Biochemist: The target is leucyl/phenylalanyl-tRNA--protein transferase from Aeromonas: SPQSRASAAPDAYNTQQELHIGRSLQKCLRRTPFEIYINRAFDDVIAACAAPRRTASGTWISAPMIDAYRRLHRLGHAHSIEIWQDDQLQAGLYGLSLGRLFCGESMFSRIDNGAKLAMVALCRHFAGHGGALIDCQMQNDFLATLGVQEWPRQRFLTTLATLTRQPLQEGCWQPRRISL

The starting nanobody, numbered sequentially along the chain, is: QVQLVETGGGLVQAGGSLRLSCAASGRPSGLLGMAWFRQAPGTEREFVALIFKPGVALYADSVKGRFVISRDNDKNMAYLQMNSLKSEDTAIYYCGAGFGLRARKFLEPEGYDYWGQGTQVTVSS

This is the structural model for those sequences.
């Protein structure tokens, strides 16, 4: 009998498509007093994502893996998108940038819609610098409301091979404040 | 659709060296992580080393400073240089590889999609 099973394709967002930003989220984006940063507090973002939670299922990250991501960040390959409110880090996500692909690893939020805001910021900023695809491994049900889709495995793998070899525009991940 | 083949195992005296190779074939473009795991009789498969790209590698504490993992993306090869070998290093060594990033599991066998058949390393005292 066959030993292999078809793997589900990862959730992916093609940056040539618009996110489905519903009316409620659009109002949140216009009314929320927040600041958005790239790579201001990467260590705090990954620590917040790694914090134990009773409702988080099965996604524990070890100290060696945290150390690996900190090293990747120092080498310019791992990055964070951060939502700040009243000088406090309220939401964020981090992941690995490989050419025109971003692999989203995890996110956290301490405020309503914080994770959605971080994802919208990532999508717009990355697309603005030549990013083409976001592989969303930080799965949860709300990503479907933004238009993130499961891709057929072969399409994803072919696209991955191409995009990881193509350059991103310079300065994409320079630490700075950004606007939506 | 990816096949992994390990070579370079064998018998070596304690203090010696071996170099393992892992060749990826089929459609290996887009592999993001290549890793070595090992399994001694009566134990579970344990992490040895992982490389995402040249210069970015992780090691188990038991091998840090003695083993060096490297990767040649053009040839779709990963290598494990094993120095100062000890009897505790005796095991079957497996090459694992995966597409995408399994961020919370790449220190575990479940974080990898493809595996080789393994190569035996035996360190005599």

Structural biologist: All the structures and binding outcomes here are computed, and none has been measured.

Biochemist: Were the binder to carry L58W/F106V, how would it fare against the starting design?

Structural biologist: Likely far worse. Originally, Leu58 in CDR2 rests on target Ala68, and Phe106 in CDR3 on target Met65 and Tyr69. The variant has no reliable pose, so its contacts can't be read. Tryptophan may be too bulky against that helix, but the two mutations can't be separated. The starting design remains the baseline.

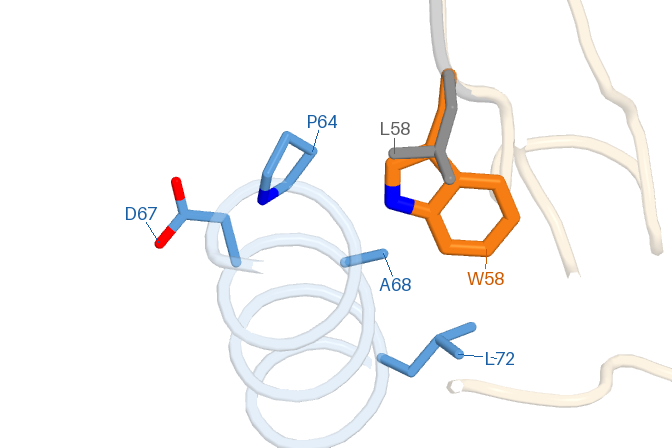
L58W, laid onto the earlier pose near target Pro64, Ala68 and Leu72, with the old side chain gray, the new one orange and target residues blue. Each close-up shows one of several predicted models, with close polar atoms joined by dashes; only those that persist from model to model count as bonds in the text.

Biochemist: Would L58V/G100Y be a gain or a loss?

Structural biologist: A predicted gain, and the pair becomes the baseline. Gly100 in CDR3 only grazes target Asp135 and Gln137. Tyr100 lies against target Cys103, Asp135, Phe156 and Leu160 and hydrogen-bonds to Asp135, plausibly because a ring with a polar tip suits this mixed surface. The pose shifts, and position 58 moves from target Ala68 to Pro64 and Met65. Either mutation could contribute.

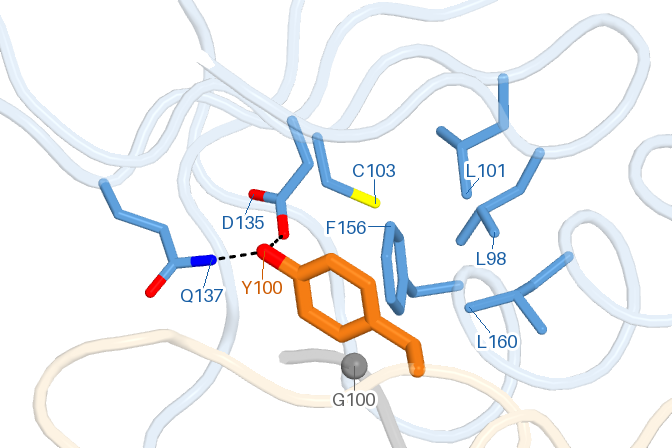
G100Y beside target Cys103, Asp135, Phe156 and Leu160.

Biochemist: Does S29F/L101R improve or worsen binding?

Structural biologist: It's predicted to worsen it, so both are dropped. Ser29 in CDR1 skims target Arg165, while Phe29 finds no stable partner. Binder Leu101 hardly reaches target Glu105, and Arg101 meets target Gln137, with a backbone hydrogen bond. But the binder shifts, and its Pro54 leaves target Leu72 and His77, a loss the new contacts may not repay.

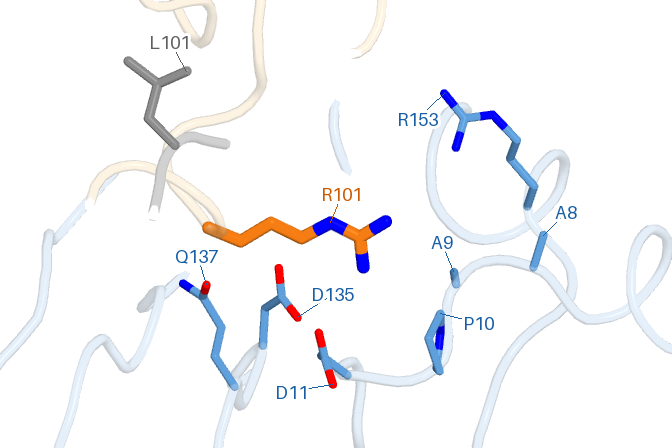
L101R near target Asp135 and Gln137, with the old binder laid onto the new pose.

Biochemist: Is V58M/R104L bad news?

Structural biologist: Yes, very bad news in the prediction, and neither stays. Binder Arg104 lies against target Trp60 and Gln137 and hydrogen-bonds to the Gln137 backbone. Leucine's side chain can't make that bond, and it touches target Ile61 instead. Met58 trades target Pro64 and Met65 for Ala68 and Leu72 as the pose moves. Both the lost polar anchor and the extra length at 58 are suspects.

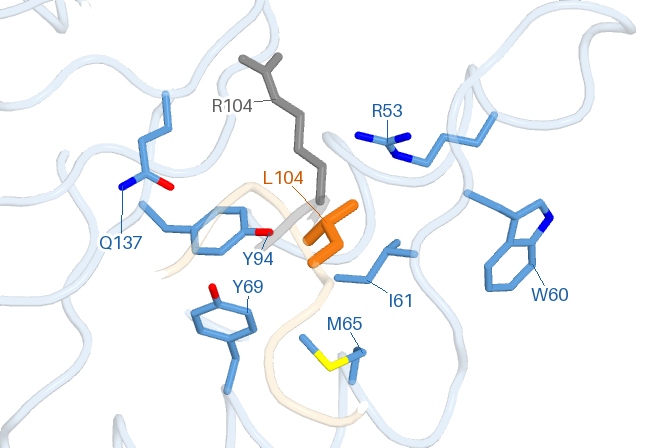
R104L among target Trp60, Ile61 and Gln137.

Biochemist: Give me a call on A57Y/P109L: keep, cut, or indifferent?

Structural biologist: Cut; predicted binding falls sharply. Ala57 in CDR2 just brushes target Arg71, Tyr57 holds no lasting contact, and neither does either residue at 109 in CDR3. Binder Pro54 again loses target Leu72 and His77. The contacts don't explain so large a drop, though altered loop shapes might.

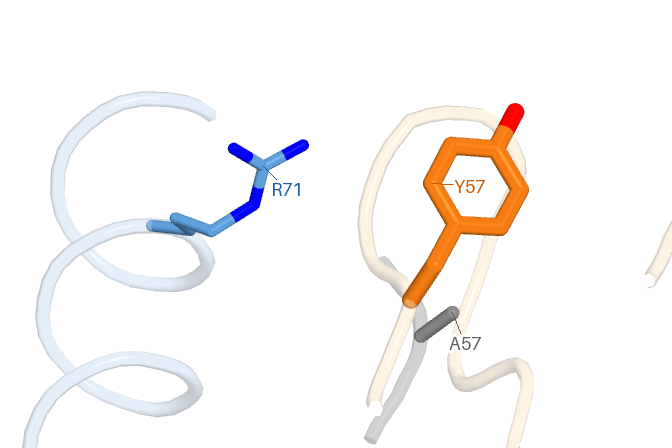
A57Y near target Arg71.

Biochemist: How would R27K/R102N fare against the baseline?

Structural biologist: Likely on par, so the baseline stands. Neither residue at 27 in CDR1 engages the target steadily. Binder Arg102 forms a salt bridge with target Asp135 and touches Pro10 and Gln137, whereas Asn102 only brushes Gln137. That bridge appears dispensable, perhaps because water competes well for these charges.

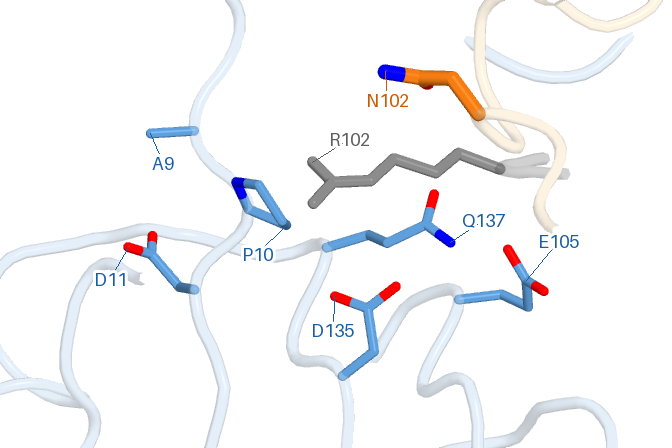
R102N near target Pro10, Asp135 and Gln137.

Biochemist: Would Y100L/D113Y be a gain or a loss?

Structural biologist: A predicted loss, and we leave it. Leu100 only skims the target surface that Tyr100 covers, and gives up the hydrogen bond to Asp135. In CDR3, Asp113 has a salt bridge to target Arg153, which Tyr113 exchanges for contact with target Leu157. The pose shifts too, and either lost interaction could be responsible.

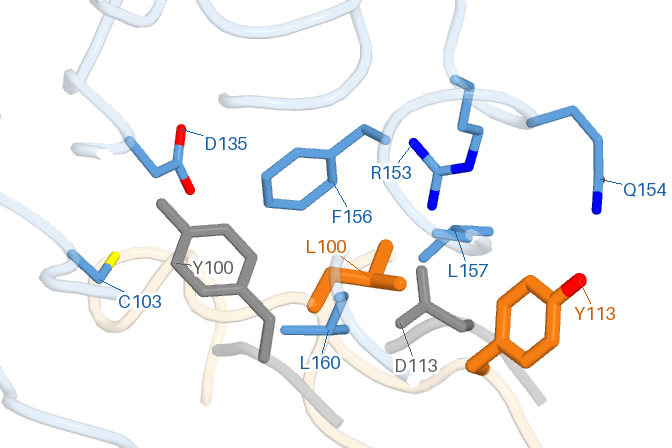
Y100L/D113Y with target Asp135, Arg153, Phe156 and Leu157.

Biochemist: Can you tell me whether V56Y/L107I improves or worsens binding?

Structural biologist: It worsens it greatly in the model, so it goes no further. Val56 in CDR2 nestles against target Ala68, Arg71 and Leu72. Tyr56 keeps Arg71 but otherwise reaches along the helix to Leu75, suggesting it's too large for valine's place. In CDR3, position 107 also moves from target Met65 to Ile61, so the blame may be shared.

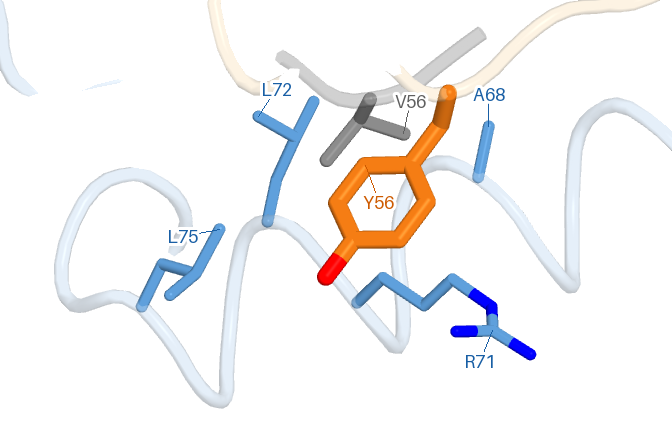
V56Y against target Ala68, Arg71, Leu72 and Leu75.

Biochemist: Is L107F/E110Y bad news for binding?

Structural biologist: Yes, it's predicted to be, and the baseline holds. Phe107 touches target Met65 just as leucine does. Binder Glu110 has no regular partner, and Tyr110 merely grazes target Gln3. The rings add little, and binder Tyr100 loses its packing against target Asp135, but the cause of the decline is unclear.

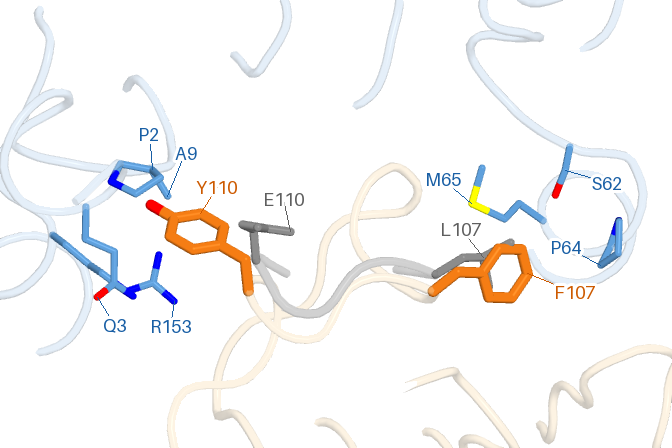
L107F/E110Y near target Gln3, Pro64 and Met65.

Biochemist: Keep, cut, or indifferent on A103N/D113E?

Structural biologist: Indifferent; computed binding is flat, so we don't adopt it. Ala103 in CDR3 sits against target Trp60, Tyr69 and Glu105, with a backbone hydrogen bond to Glu105. In a shifted pose, Asn103 makes a backbone bond to target Gln137 instead. Glu113 retains the bridge to target Arg153, so either acid seems to serve.

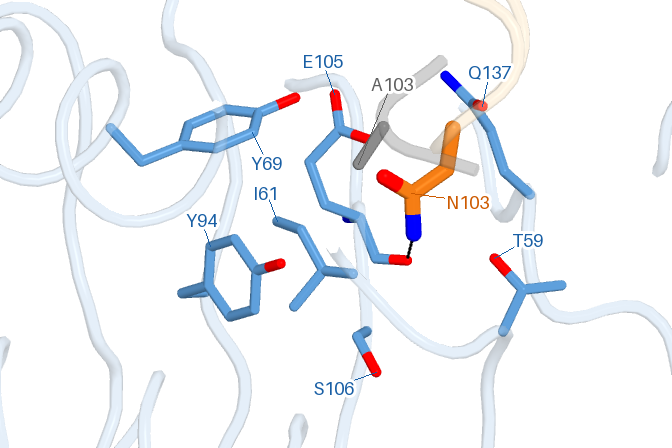
A103N near target Tyr69, Glu105 and Gln137.

Biochemist: Were the binder to carry P28A/F106Y, how would it compare?

Structural biologist: Likely better, and this is the new baseline. Position 28 in CDR1 has no steady contact either way. Tyr106 keeps phenylalanine's contact with target Met65 but loses Tyr69. As the pose shifts, binder Ala103 swaps target Trp60 for Ile61, and Tyr100 loses its bond to target Asp135. These contacts don't readily explain the gain; removing proline may let CDR1 settle differently.

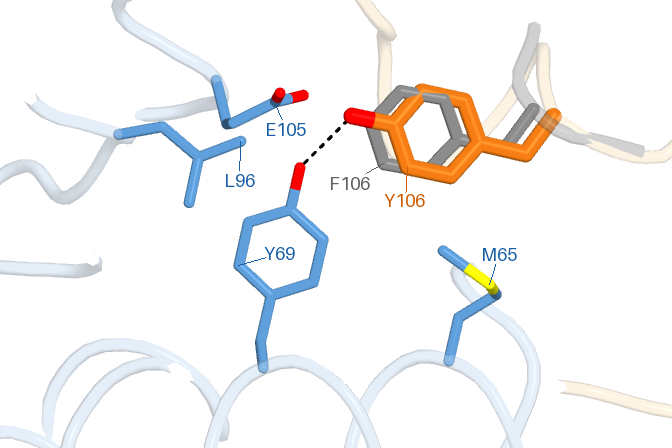
F106Y beside target Met65 and Tyr69.

Biochemist: Is R27L/Y114D a gain or a loss?

Structural biologist: Neither, by prediction, so nothing is carried forward. Both arginine and leucine at 27 only skim the target around Gln154 and Thr158. Binder Tyr114 brushes target Leu157, while Asp114 takes over the Arg153 salt bridge from Asp113. The target's charge still has a partner, which may be why little changes.

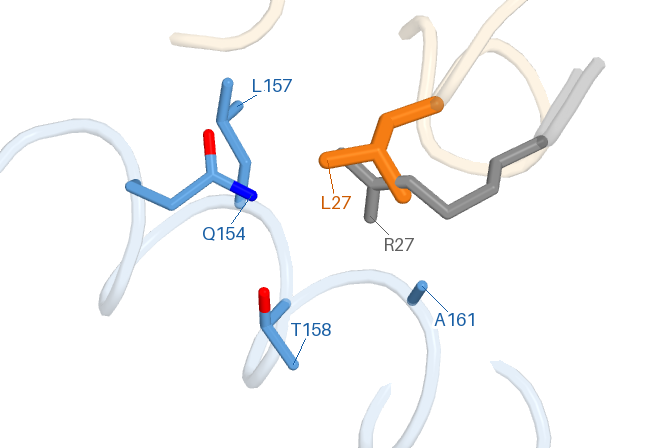
R27L near target Gln154, Leu157 and Thr158.

Biochemist: Does L32F/K105R improve binding or worsen it?

Structural biologist: It improves predicted binding, and both join the baseline. Leu32 in CDR1 touches only target Leu98, but Phe32 spans Leu72, His77, Leu96 and Leu98. A broad ring seems well suited to that largely hydrophobic patch. Binder Tyr100 also recovers its bond to target Asp135. Neither residue at 105 in CDR3 holds a contact, so Phe32 is the likelier cause, though it isn't tested alone.

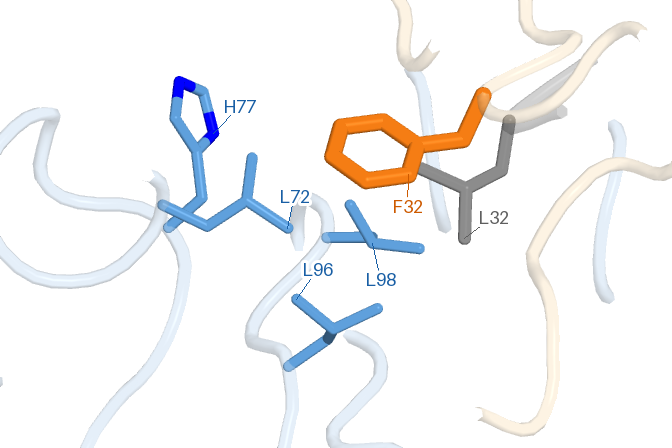
L32F among target Leu72, His77, Leu96 and Leu98.

Biochemist: Is A103Y/D113A bad news?

Structural biologist: Yes, binding is expected to weaken, so we discard it. Ala103 now tucks against target Ile61, Met65 and Tyr69. Tyr103 keeps the backbone bond to target Glu105 but loses that packing as the binder shifts, perhaps for lack of room. Ala113 also gives up the bridge to target Arg153, which may matter as much.

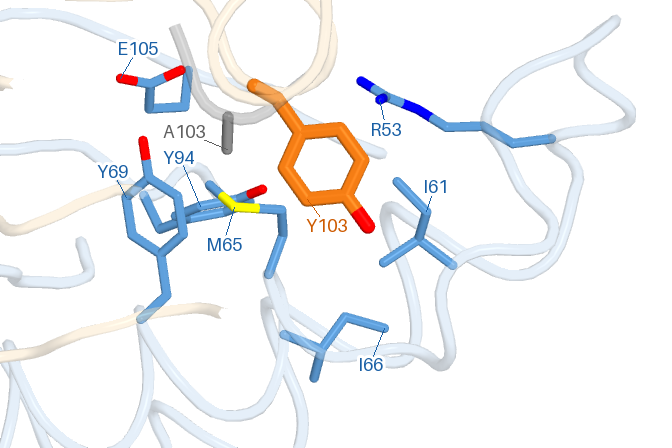
A103Y near target Ile61, Met65, Tyr69 and Glu105.

Biochemist: What's your call on R102K/R105D: keep, cut, or indifferent?

Structural biologist: Indifferent; predicted binding is level and the baseline stays. Lys102 retains arginine's contact with target Gln137 but not its bridge to Asp135, which again looks optional. Binder Arg105 has no stable partner, and Asp105 only grazes target Arg5, so reversing that charge seems to matter little.

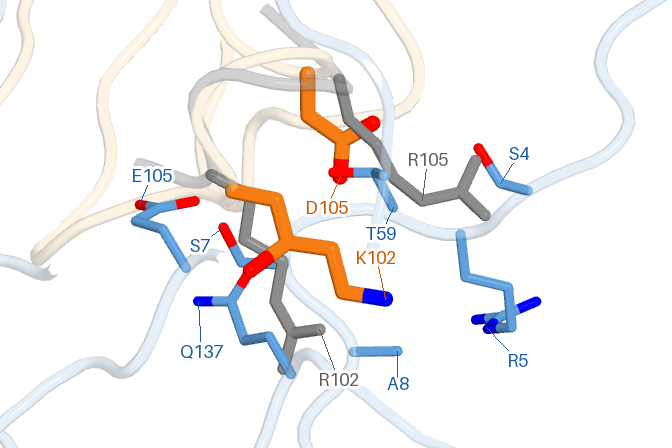
R102K/R105D near target Arg5 and Gln137.

Biochemist: How would the binder fare with F32I/R102G?

Structural biologist: Likely worse, so the baseline is unchanged. Of the target patch under Phe32, Ile32 reaches only Leu98. Gly102 loses target Asp135 and Gln137, and the pose moves. Since asparagine and lysine are tolerated at 102, I suspect the missing ring, although glycine could also loosen CDR3.

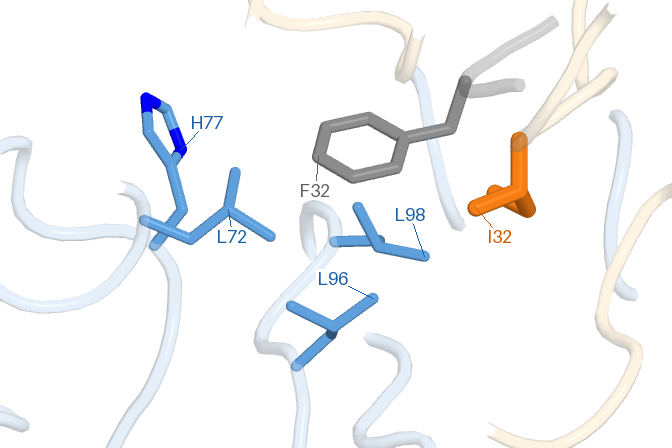
F32I beside target Leu72, His77, Leu96 and Leu98.

Biochemist: Would Y100E/Y106G be a gain or a loss?

Structural biologist: Neither one in the model, and it isn't adopted. Glu100 still lies on target Cys103, Phe156 and Leu160, but puts a like charge near Asp135. Gly106 loses the hydrogen bond Tyr106 now makes to target Ser62, and most of its hold on Met65. New contacts may compensate, including binder Leu50 on target Met65 and an Ala103 backbone bond to target Tyr69. Neither tyrosine appears indispensable.

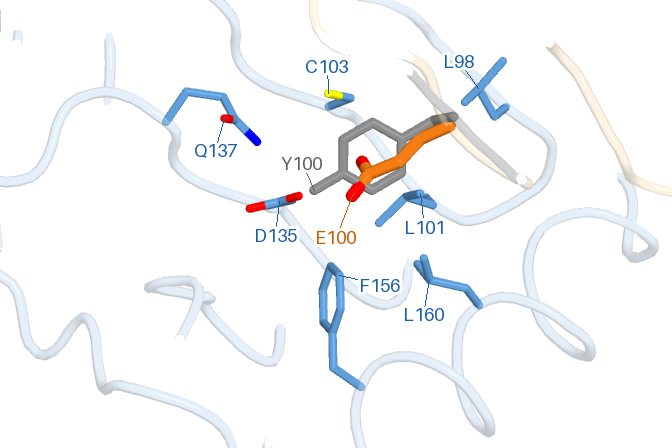
Y100E among target Cys103, Asp135, Phe156 and Leu160.

Biochemist: Does F32M/A103M improve or worsen binding?

Structural biologist: It's predicted to worsen it, and both are set aside. Met32, like leucine and isoleucine, covers only target Leu98. Met103 keeps target Met65 but loses Ile61 and Tyr69, and its backbone bond moves from Glu105 to Gln137. Flexible methionine seems to replace neither the broad ring nor the snug methyl group, though their shares are unknown.

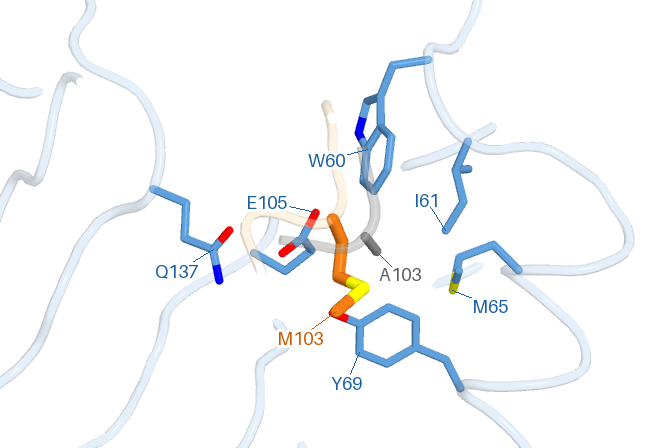
A103M near target Ile61, Met65, Glu105 and Gln137.

Biochemist: Which design comes out best overall?

Structural biologist: The one carrying P28A/L32F/L58V/G100Y/K105R/F106Y, which has a confidently modelled interface and is predicted to bind far better than the start: QVQLVETGGGLVQAGGSLRLSCAASGRASGLFGMAWFRQAPGTEREFVALIFKPGVAVYADSVKGRFVISRDNDKNMAYLQMNSLKSEDTAIYYCGAGFYLRARRYLEPEGYDYWGQGTQVTVSS

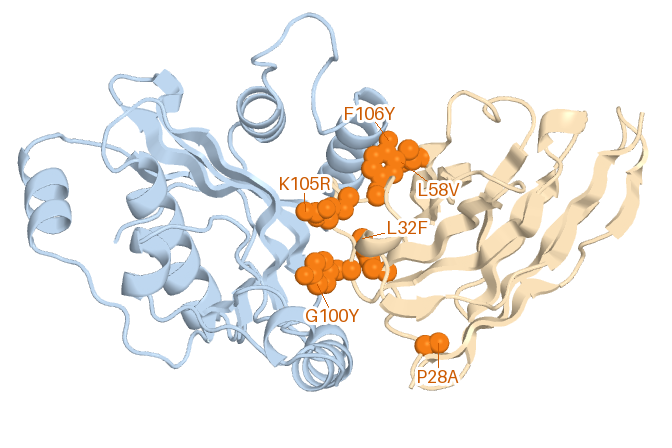
The whole final complex, with the target pale blue, the binder pale orange and side chains that differ from the start as orange spheres.

Biochemist: So what does this target want from a binder?

Structural biologist: The predictions favor broad hydrophobic coverage with a few polar anchors, bearing in mind that every mutation comes paired. They favor phenylalanine at 32, over the target patch from Leu72 to Leu98, with binder Phe52, Pro54 and a compact Val56 along the helix bearing Leu72. In CDR3, Phe99 and Tyr100 cover the region around target Leu160. Tyrosine at 100 and 106 belongs to the best design, though other contacts can apparently compensate for losing them.

They also favor a small residue at 103, arginine at 104 against target Trp60, and an acid at 113 or 114 facing target Arg153. Positions 27, 102 and 105 look more forgiving. What they disfavor is extra bulk at 56, 58 or 103, trading the ring at 32 for an aliphatic chain, leaving target Arg153 unpaired, and adding large side chains where they find nothing to touch.